Interviewer: The target is an AefR-like transcriptional repressor from Kribbella antiqua: MFRAAIAALADQALTRNLAAVDLLRAGAGTDLQAVLEEVGLRLAECYCDERSWALRRLLQAEVTNLPDLLDIVRERASDKVNEALADRFARLALAGHLSVSDPAVAAEQFGALLTAPLETRSQLGTRTLPEKELTEVTQNAVRTFLRAFSNG

The starting design is a 74-residue minibinder: NEMLEFFKEMADSVKNATLHQLQEYLRFSEVMLEDYKQELKEADEDDEELKEEIDEIEKLIEKTKKAIEEKENQ

Co-folded model of the target and the binder:
């Protein structure tokens, strides 16, 4: 019972995040930095909304009792978003906009650059981050990512 | 309704939960209650499923608050 409900909540976040990643297909050919900042901000907003943090903390409180619940959320929310990002980065590399030898690693590194500061600054969701901080974290993540992976 | 069953299962877990678990149950339930109340407010018609979910969440919140008070008074 818990498993099905947790999966349903994770699928709601997945839908939002896949829609955000899809922006890289629709507009990435004009200003990659701007598009990636919009994508990153939407991912950060979803990551940091009150429902998402409440769910993560609930899962952490249950981890010793139901340890496989984290695997369900990772599969549905994290892994599928990373697969979609990797696909977009591979396409951008083929188009000459990125220099990426391993798109899955690039996606994983983009996600880490984005979410690790969100976790630290929010103290795992106990402090609500203002919109300015979400924007700042996103801009820093995108700047670092493009210095590492842009062509040139 | 998977969410209705979820809230009922959380309510059943209250008696064996630690204080930390109860505090996280309360936080999650309060967030979901506000979300569902907003959805009901924006609905054009009576949404009986949402009303049932809201009722179940309110029962869970009361049960959880009572359990927290009992543990804090130990």
């Amino acid at each position: 019972m818990f498993r099905a409900a947790i999966a349903a909540l994770a699928d709601q976040a997945l839908t939002r995040n896949l829609a955000a990643v899809d922006l890289l297909r629709a507009g990435a050919g004009t200003d990659l930095q701007a598009v990636l900042e919009e994508v990153g901000l939407r991912l950060a907003e979803c990551y940091c909304d009150e429902r998402s943090w409440a769910l993560r903390r609930l899962l952490q409180a249950e981890v010793t009792n139901l340890p496989d619940l984290l695997d369900i959320v990772r599969e549905r929310a994290s892994d599928k978003v990373n697969e979609a990002l990797a696909d977009r980065f591979a396409r951008l590399a083929l188009a000459g906009h990125l220099s990426v030898s391993d798109p899955a690693v690039a996606a994983e590194q983009f996600g880490a650059l984005l979410t690790a500061p969100l976790e630290t600054r929010s103290q795992l969701g106990t402090r609500t981050l203002p919109e300015k901080e979400l924007t700042e974290v996103t801009q820093n993540a995108v700047r670092t990512f493009l210095r590492a992976f842009s062509n040139g | 309704n998977e969410m209705l069953e979820f809230f009922k299962e959380m309510a059943d877990s209250v008696k064996n939960a630690t204080l930390h678990q109860l505090q996280e149950y309360l936080r999650f339930s309060e967030v979901m209650l506000e979300d569902y109340k907003q959805e009901l407010k924006e609905a054009d018609e009576d949404d009986e499923e949402l009303k049932e979910e809201i009722d179940e969440i309110e029962k869970l919140i009361e049960k959880t608050k009572k359990a927290i008070e009992e543990k804090e008074n130990q």

Where do they meet?

Designer: The binder's helix 1 lies against the target's N-terminal Met1, Phe2, Ala4, Ala5 and Leu9. Its helix 2 covers target Ala54, Leu55, Leu58 and Ala61, a nonpolar patch bordered by charged Glu50, Arg51, Arg57 and Glu62. All these complexes are computer models, and every binding outcome is predicted from them rather than measured.

Interviewer: Taking the best design so far as the parent each time, what does M32E do?

Designer: Binder Met32, in helix 2, rests against target Arg51. This candidate is predicted to bind worse. Glu32 adds a salt bridge to that arginine, but binder Met10 loses target Phe2. The charge pair may not repay the loss of a nonpolar side chain.

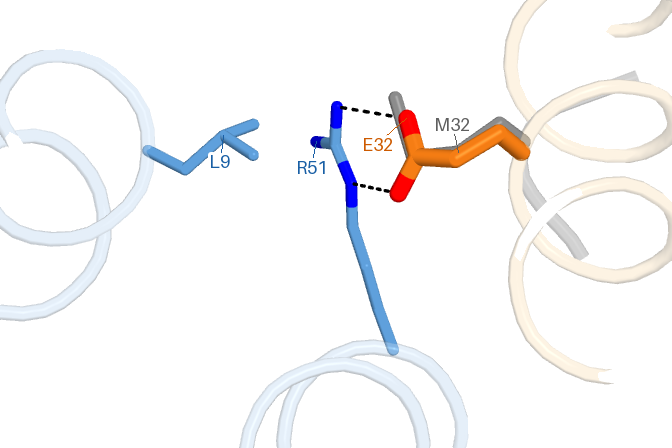
M32E is shown with the old side chain in gray, the new one in orange, and target Leu9 and Arg51 in blue. In every panel, a dashed line is a polar contact in that particular model; only those that persist from model to model count as bonds in the text.

Interviewer: What about E2P, M3F, R27E and E53I together?

Designer: In binder helix 1, Glu2 touches target Ala4, and Met3 touches target Ala5 and Leu9. Binder Arg27 sits beside the like-charged target Arg57, while Glu53, in helix 3, has no lasting target contact. Predicted affinity decreases. Phe3 reaches target Ala8 and Glu27 pairs with target Arg57, so the contacts look favorable and don't explain the result.

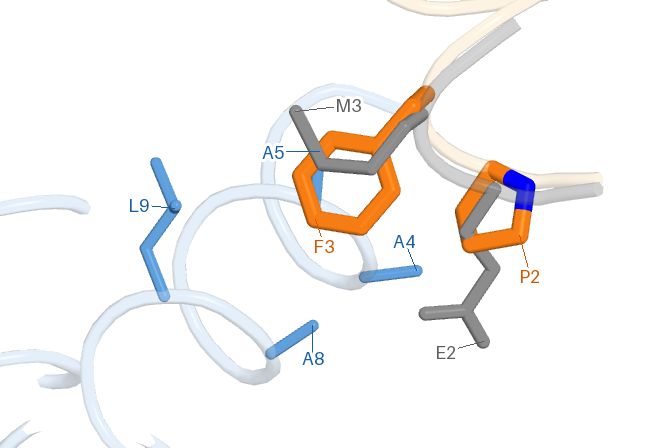
M3F and E2P appear with target Ala4, Ala5, Ala8 and Leu9.

Interviewer: And E24Q?

Designer: Glu24, in binder helix 2, touches target Ala61 and forms a salt bridge with target Arg57. Predicted affinity is essentially unchanged, and the parent stays. Gln24 gives up the bridge but keeps both neighbors and adds target Leu58, suggesting that the charge is dispensable.

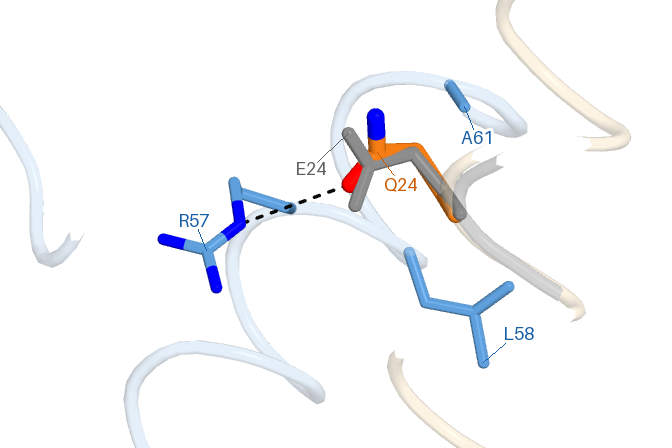
E24Q is shown with target Arg57, Leu58 and Ala61.

Interviewer: How does F28V fare?

Designer: Binder Phe28 reaches from helix 2 to target Leu9, Ala54, Leu55 and Leu58. The candidate is a far poorer predicted binder. No reliable placement on the target emerges, perhaps because valine is too short to span that patch.

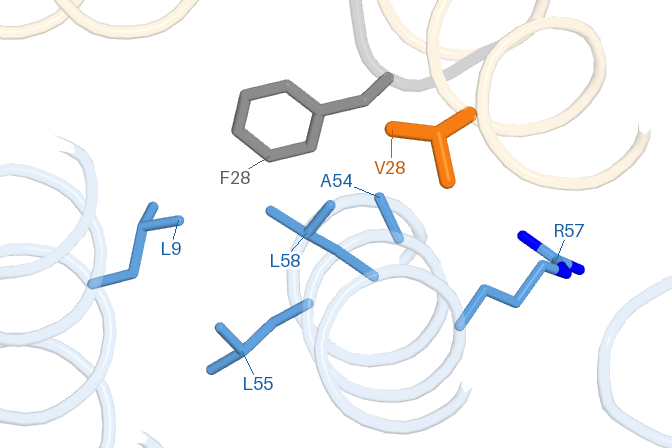
F28V appears with target Leu9, Ala54, Leu55 and Leu58.

Interviewer: What happens with E2P, E5A, F6W and F28Y?

Designer: Binder Glu2 touches target Ala4, Glu5 target Met1, and Phe6 target Phe2 and Ala5, while Phe28 covers the nonpolar patch. This combination is predicted to bind much more weakly, and its bound arrangement is uncertain. Burying tyrosine's hydroxyl could be costly, but no single mutation can be blamed.

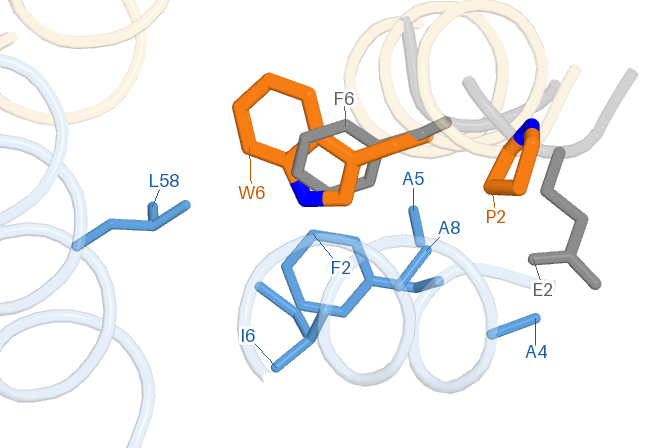
F6W and E2P are shown with target Phe2, Ala4, Ala5 and Leu58.

Interviewer: And E2D, F6Y, E9L and F28E?

Designer: These change binder Glu2, Phe6 and Phe28 again, plus Glu9, which lies against target Met1. The candidate is far inferior by the score and has no dependable docking. A charge facing the target's leucines is one plausible cause among the four mutations.

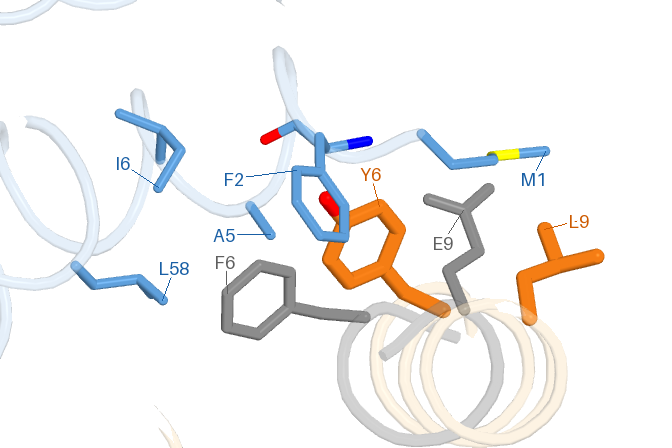
F6Y and E9L are overlaid on the parent's pose, with target Met1, Phe2 and Ala5.

Interviewer: What does Y25R do?

Designer: Tyr25, in binder helix 2, contacts target Leu58 and hydrogen-bonds to target Glu62. Predicted affinity increases, making this the new parent. Arg25 forms a salt bridge with that glutamate, which binder Gln21 now touches without its former hydrogen bond. A positive partner probably suits this acidic edge better.

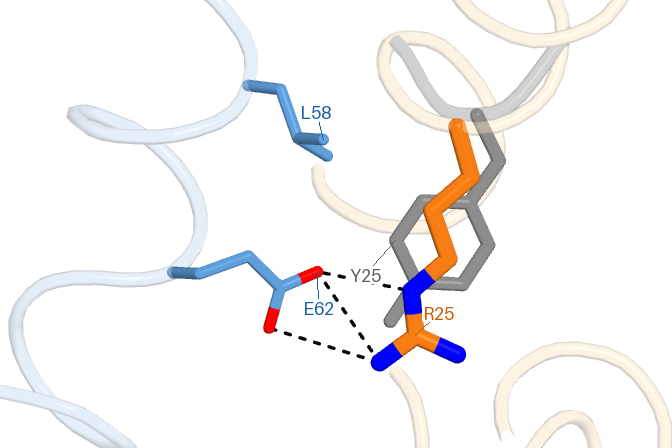
Y25R appears with target Leu58 and Glu62.

Interviewer: What about F28I?

Designer: The parent's Phe28 still sits on target Ala54 and the surrounding leucines. The candidate is predicted to bind far worse, with no trustworthy bound structure. Isoleucine is hydrophobic too, so the ring's reach and flat shape seem to matter.

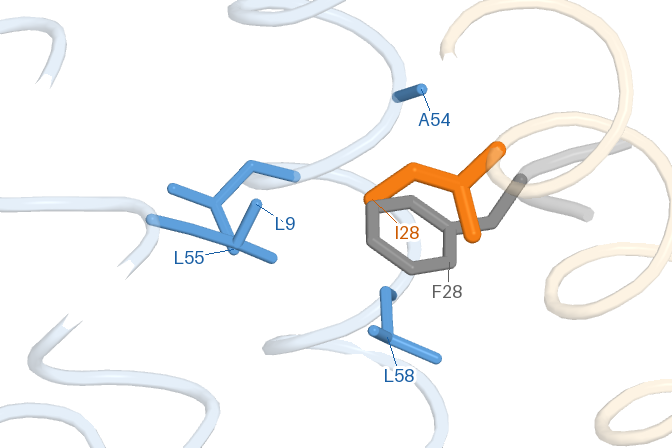
F28I is shown with target Leu9, Ala54, Leu55 and Leu58.

Interviewer: And E24I?

Designer: Binder Glu24 pairs with target Arg57 beside target Ala61. This is a poorer predicted binder. Ile24 touches the same residues glutamine does, but binder His20 loses target Ala61 and binder Gln21 loses target Glu62. Since neutral glutamine is tolerated, isoleucine's branched shape is a likelier cause than the missing charge.

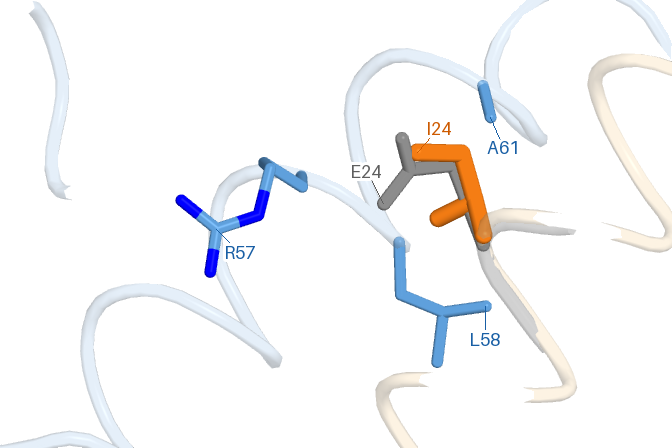
E24I appears with target Arg57, Leu58 and Ala61.

Interviewer: How do F6W, M10H, Q21V and V31R fare together?

Designer: Binder Phe6 and Met10 share target Phe2. Binder Gln21 hydrogen-bonds to the backbone of target Ala61, and Val31 meets target Glu50, Arg51 and Ala54. Predicted affinity decreases sharply, and the binder cannot be placed with confidence. Crowding in helix 1 or repulsion from target Arg51 might contribute.

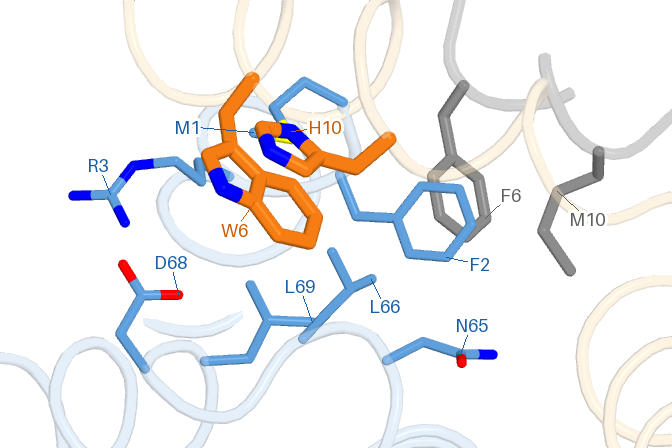
F6W and M10H are overlaid on the parent's pose, with target Met1, Phe2, Asn65 and Leu66.

Interviewer: What happens with E9K?

Designer: Glu9, in binder helix 1, leans on target Met1. The candidate is predicted to bind more weakly. The binder shifts, Lys9 only grazes target Asn65, and helix 1 loses contacts with target Ala5 and Leu9 despite gains elsewhere. A positive charge may be unwelcome near the target's amino terminus.

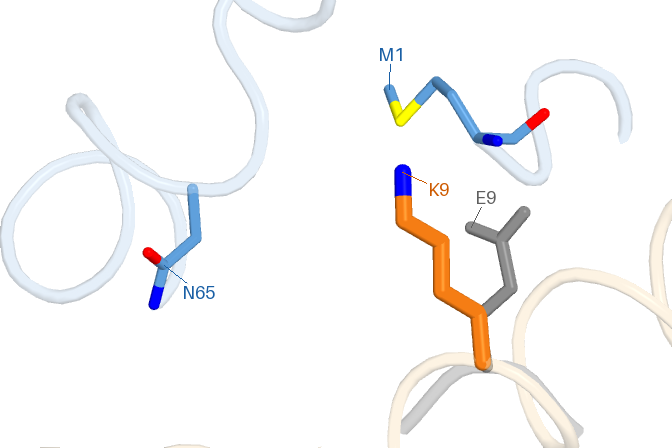
E9K is shown with target Met1 and Asn65, the parent overlaid on the new pose.

Interviewer: And M10I?

Designer: Binder Met10 touches target Phe2. The candidate is inferior by the score. Ile10 makes no persistent contact, and the binder moves, taking its Glu2 and Met3 off target Ala4, Ala5 and Leu9. Methionine's flexible reach probably helps seat helix 1.

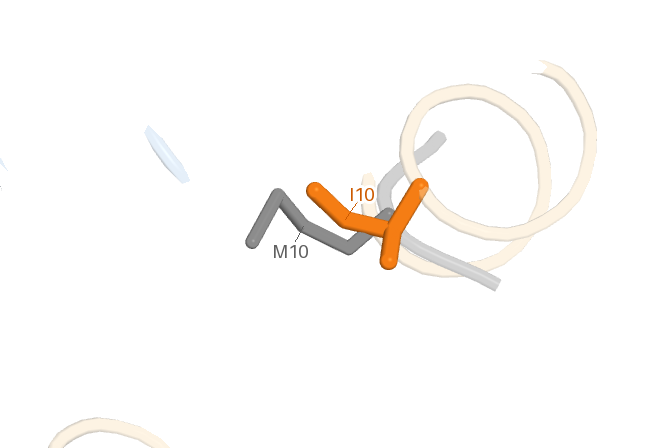
M10I is shown with the parent overlaid on the new pose and no target residue near enough to draw.

Interviewer: What about F6W, E9R, Q21R and D35S?

Designer: Binder Phe6 touches target Phe2, Ala5 and Leu58, and Glu9 touches target Met1. Binder Gln21 meets target Ala61 and Glu62, while Asp35 pairs with target Arg51. The candidate is predicted to bind worse. Arg21 reaches target Asn65 and Ser35 hydrogen-bonds to target Arg51, but the binder shifts, leaving its Trp6 and Arg9 without stable partners. The losses along helix 1 may outweigh the gains.

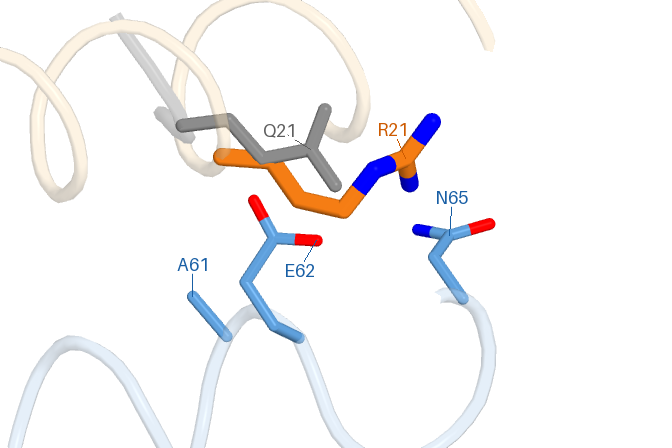
Q21R appears with target Ala61, Glu62 and Asn65.

Interviewer: What does E2P do alone?

Designer: Binder Glu2 touches target Ala4 at the start of helix 1. This candidate is predicted to bind more tightly, so E2P joins Y25R in the parent. Pro2 contacts both target Ala4 and Ala5. Proline fits well in a helix's first turn, and its nonpolar ring probably suits those alanines. The earlier combinations conceal this benefit.

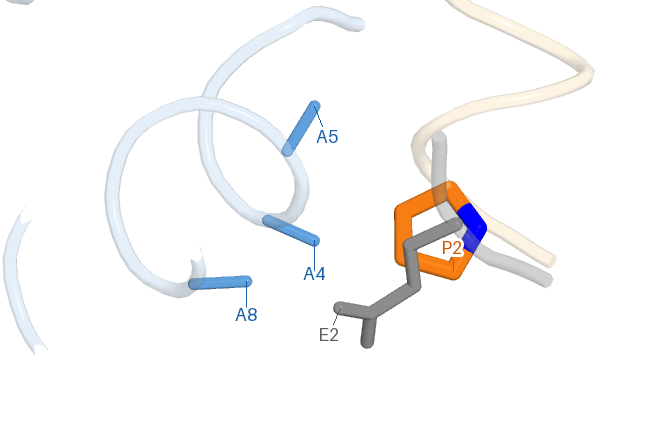
E2P is shown with target Ala4, Ala5 and Ala8.

Interviewer: And F6L, E24A, R27H and E34K?

Designer: Binder Phe6 lies on target Phe2 and Ala5. In helix 2, Glu24 and Arg27 both sit by target Arg57, while Glu34 has no regular target partner. The candidate is a better predicted binder, and all four mutations enter the parent. Leu6 keeps both contacts, and Ala24 only brushes the target. His27 touches target Ala54 and hydrogen-bonds to target Arg57, and Lys34 forms a salt bridge with target Glu50. Less repulsion and a new charge pair could explain the gain, though neither is isolated.

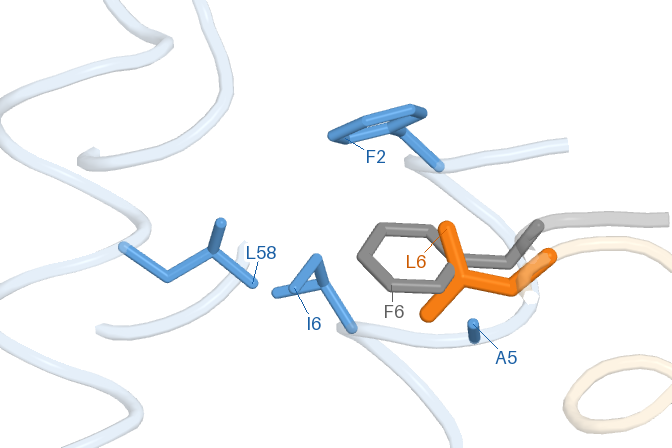
F6L appears with target Phe2, Ala5, Ile6 and Leu58.

Interviewer: How does A24Y fare?

Designer: Binder Ala24 lightly skims target Arg57, Leu58 and Ala61. Predicted affinity decreases greatly. Tyr24 does rest against target Arg57 and Ala61, so contacts alone don't explain the drop. Together with the isoleucine result, it suggests little room for bulky or branched side chains.

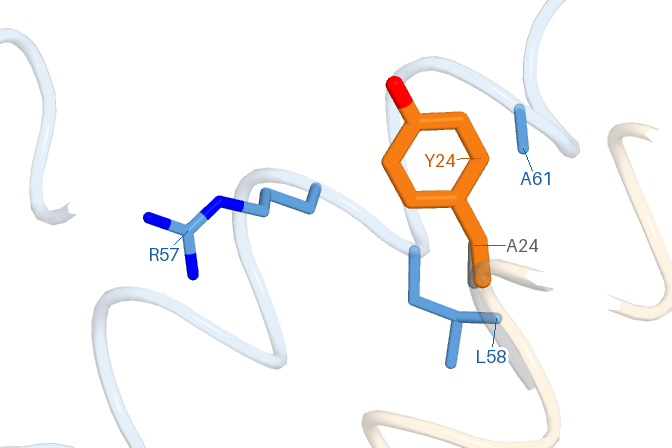
A24Y is shown with target Arg57, Leu58 and Ala61.

Interviewer: What about P2A, M3L, E5M and L6E?

Designer: These helix 1 residues together cover target Met1, Phe2, Ala4, Ala5 and Leu9, with Glu5 contributing little. The candidate is predicted to bind worse. Binder Ala2 and Met5 lack lasting contacts, Leu3 moves to target Ala4, and Glu6 hydrogen-bonds to the backbone of target Arg3 and Ala4. Those bonds may be a poor exchange for nonpolar packing.

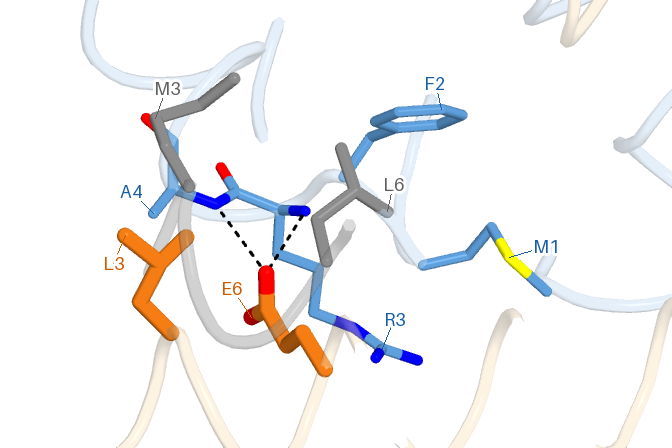
L6E and M3L appear with target Met1, Phe2, Arg3 and Ala4, the parent overlaid on the new pose.

Interviewer: Which design comes out best overall?

Designer: The one carrying E2P, F6L, E24A, Y25R, R27H and E34K. It is predicted to bind far better than the start, with a confidently modeled interface.

Its sequence is: NPMLELFKEMADSVKNATLHQLQARLHFSEVMLKDYKQELKEADEDDEELKEEIDEIEKLIEKTKKAIEEKENQ

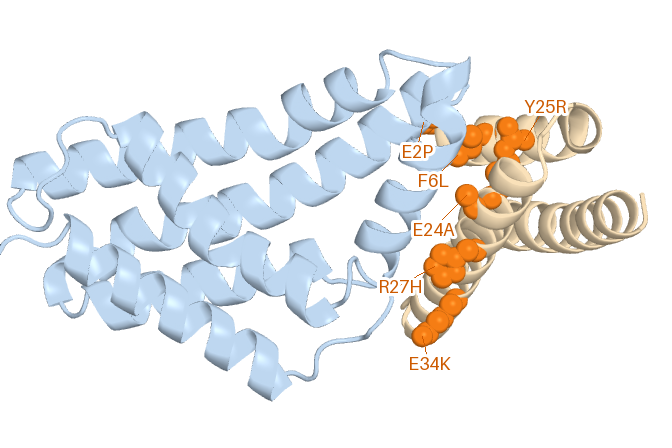
The whole complex shows the target in pale blue and the binder in pale orange, with side chains that differ from the start as orange spheres.

Interviewer: What does this target want from a binder?

Designer: The predictions favor a nonpolar center, with binder Phe28 on target Leu9, Ala54, Leu55 and Leu58, and binder Val31 and Met32 alongside. In helix 1, they favor Pro2, Met3, leucine or phenylalanine at 6, Glu9 and Met10 against the target's N-terminal stretch.

Around that center they favor complementary polar partners, most clearly binder Arg25 for target Glu62. The best design also matches binder Gln21 with target Glu62, His27 with target Arg57, Lys34 with target Glu50 and Asp35 with target Arg51, although none of these is tested alone.

They argue against replacing the binder's Phe28, placing bulky or branched residues at 24, and introducing lysine at 9, isoleucine at 10 or glutamate at 32. A new salt bridge seems worthwhile only when the nonpolar center stays intact.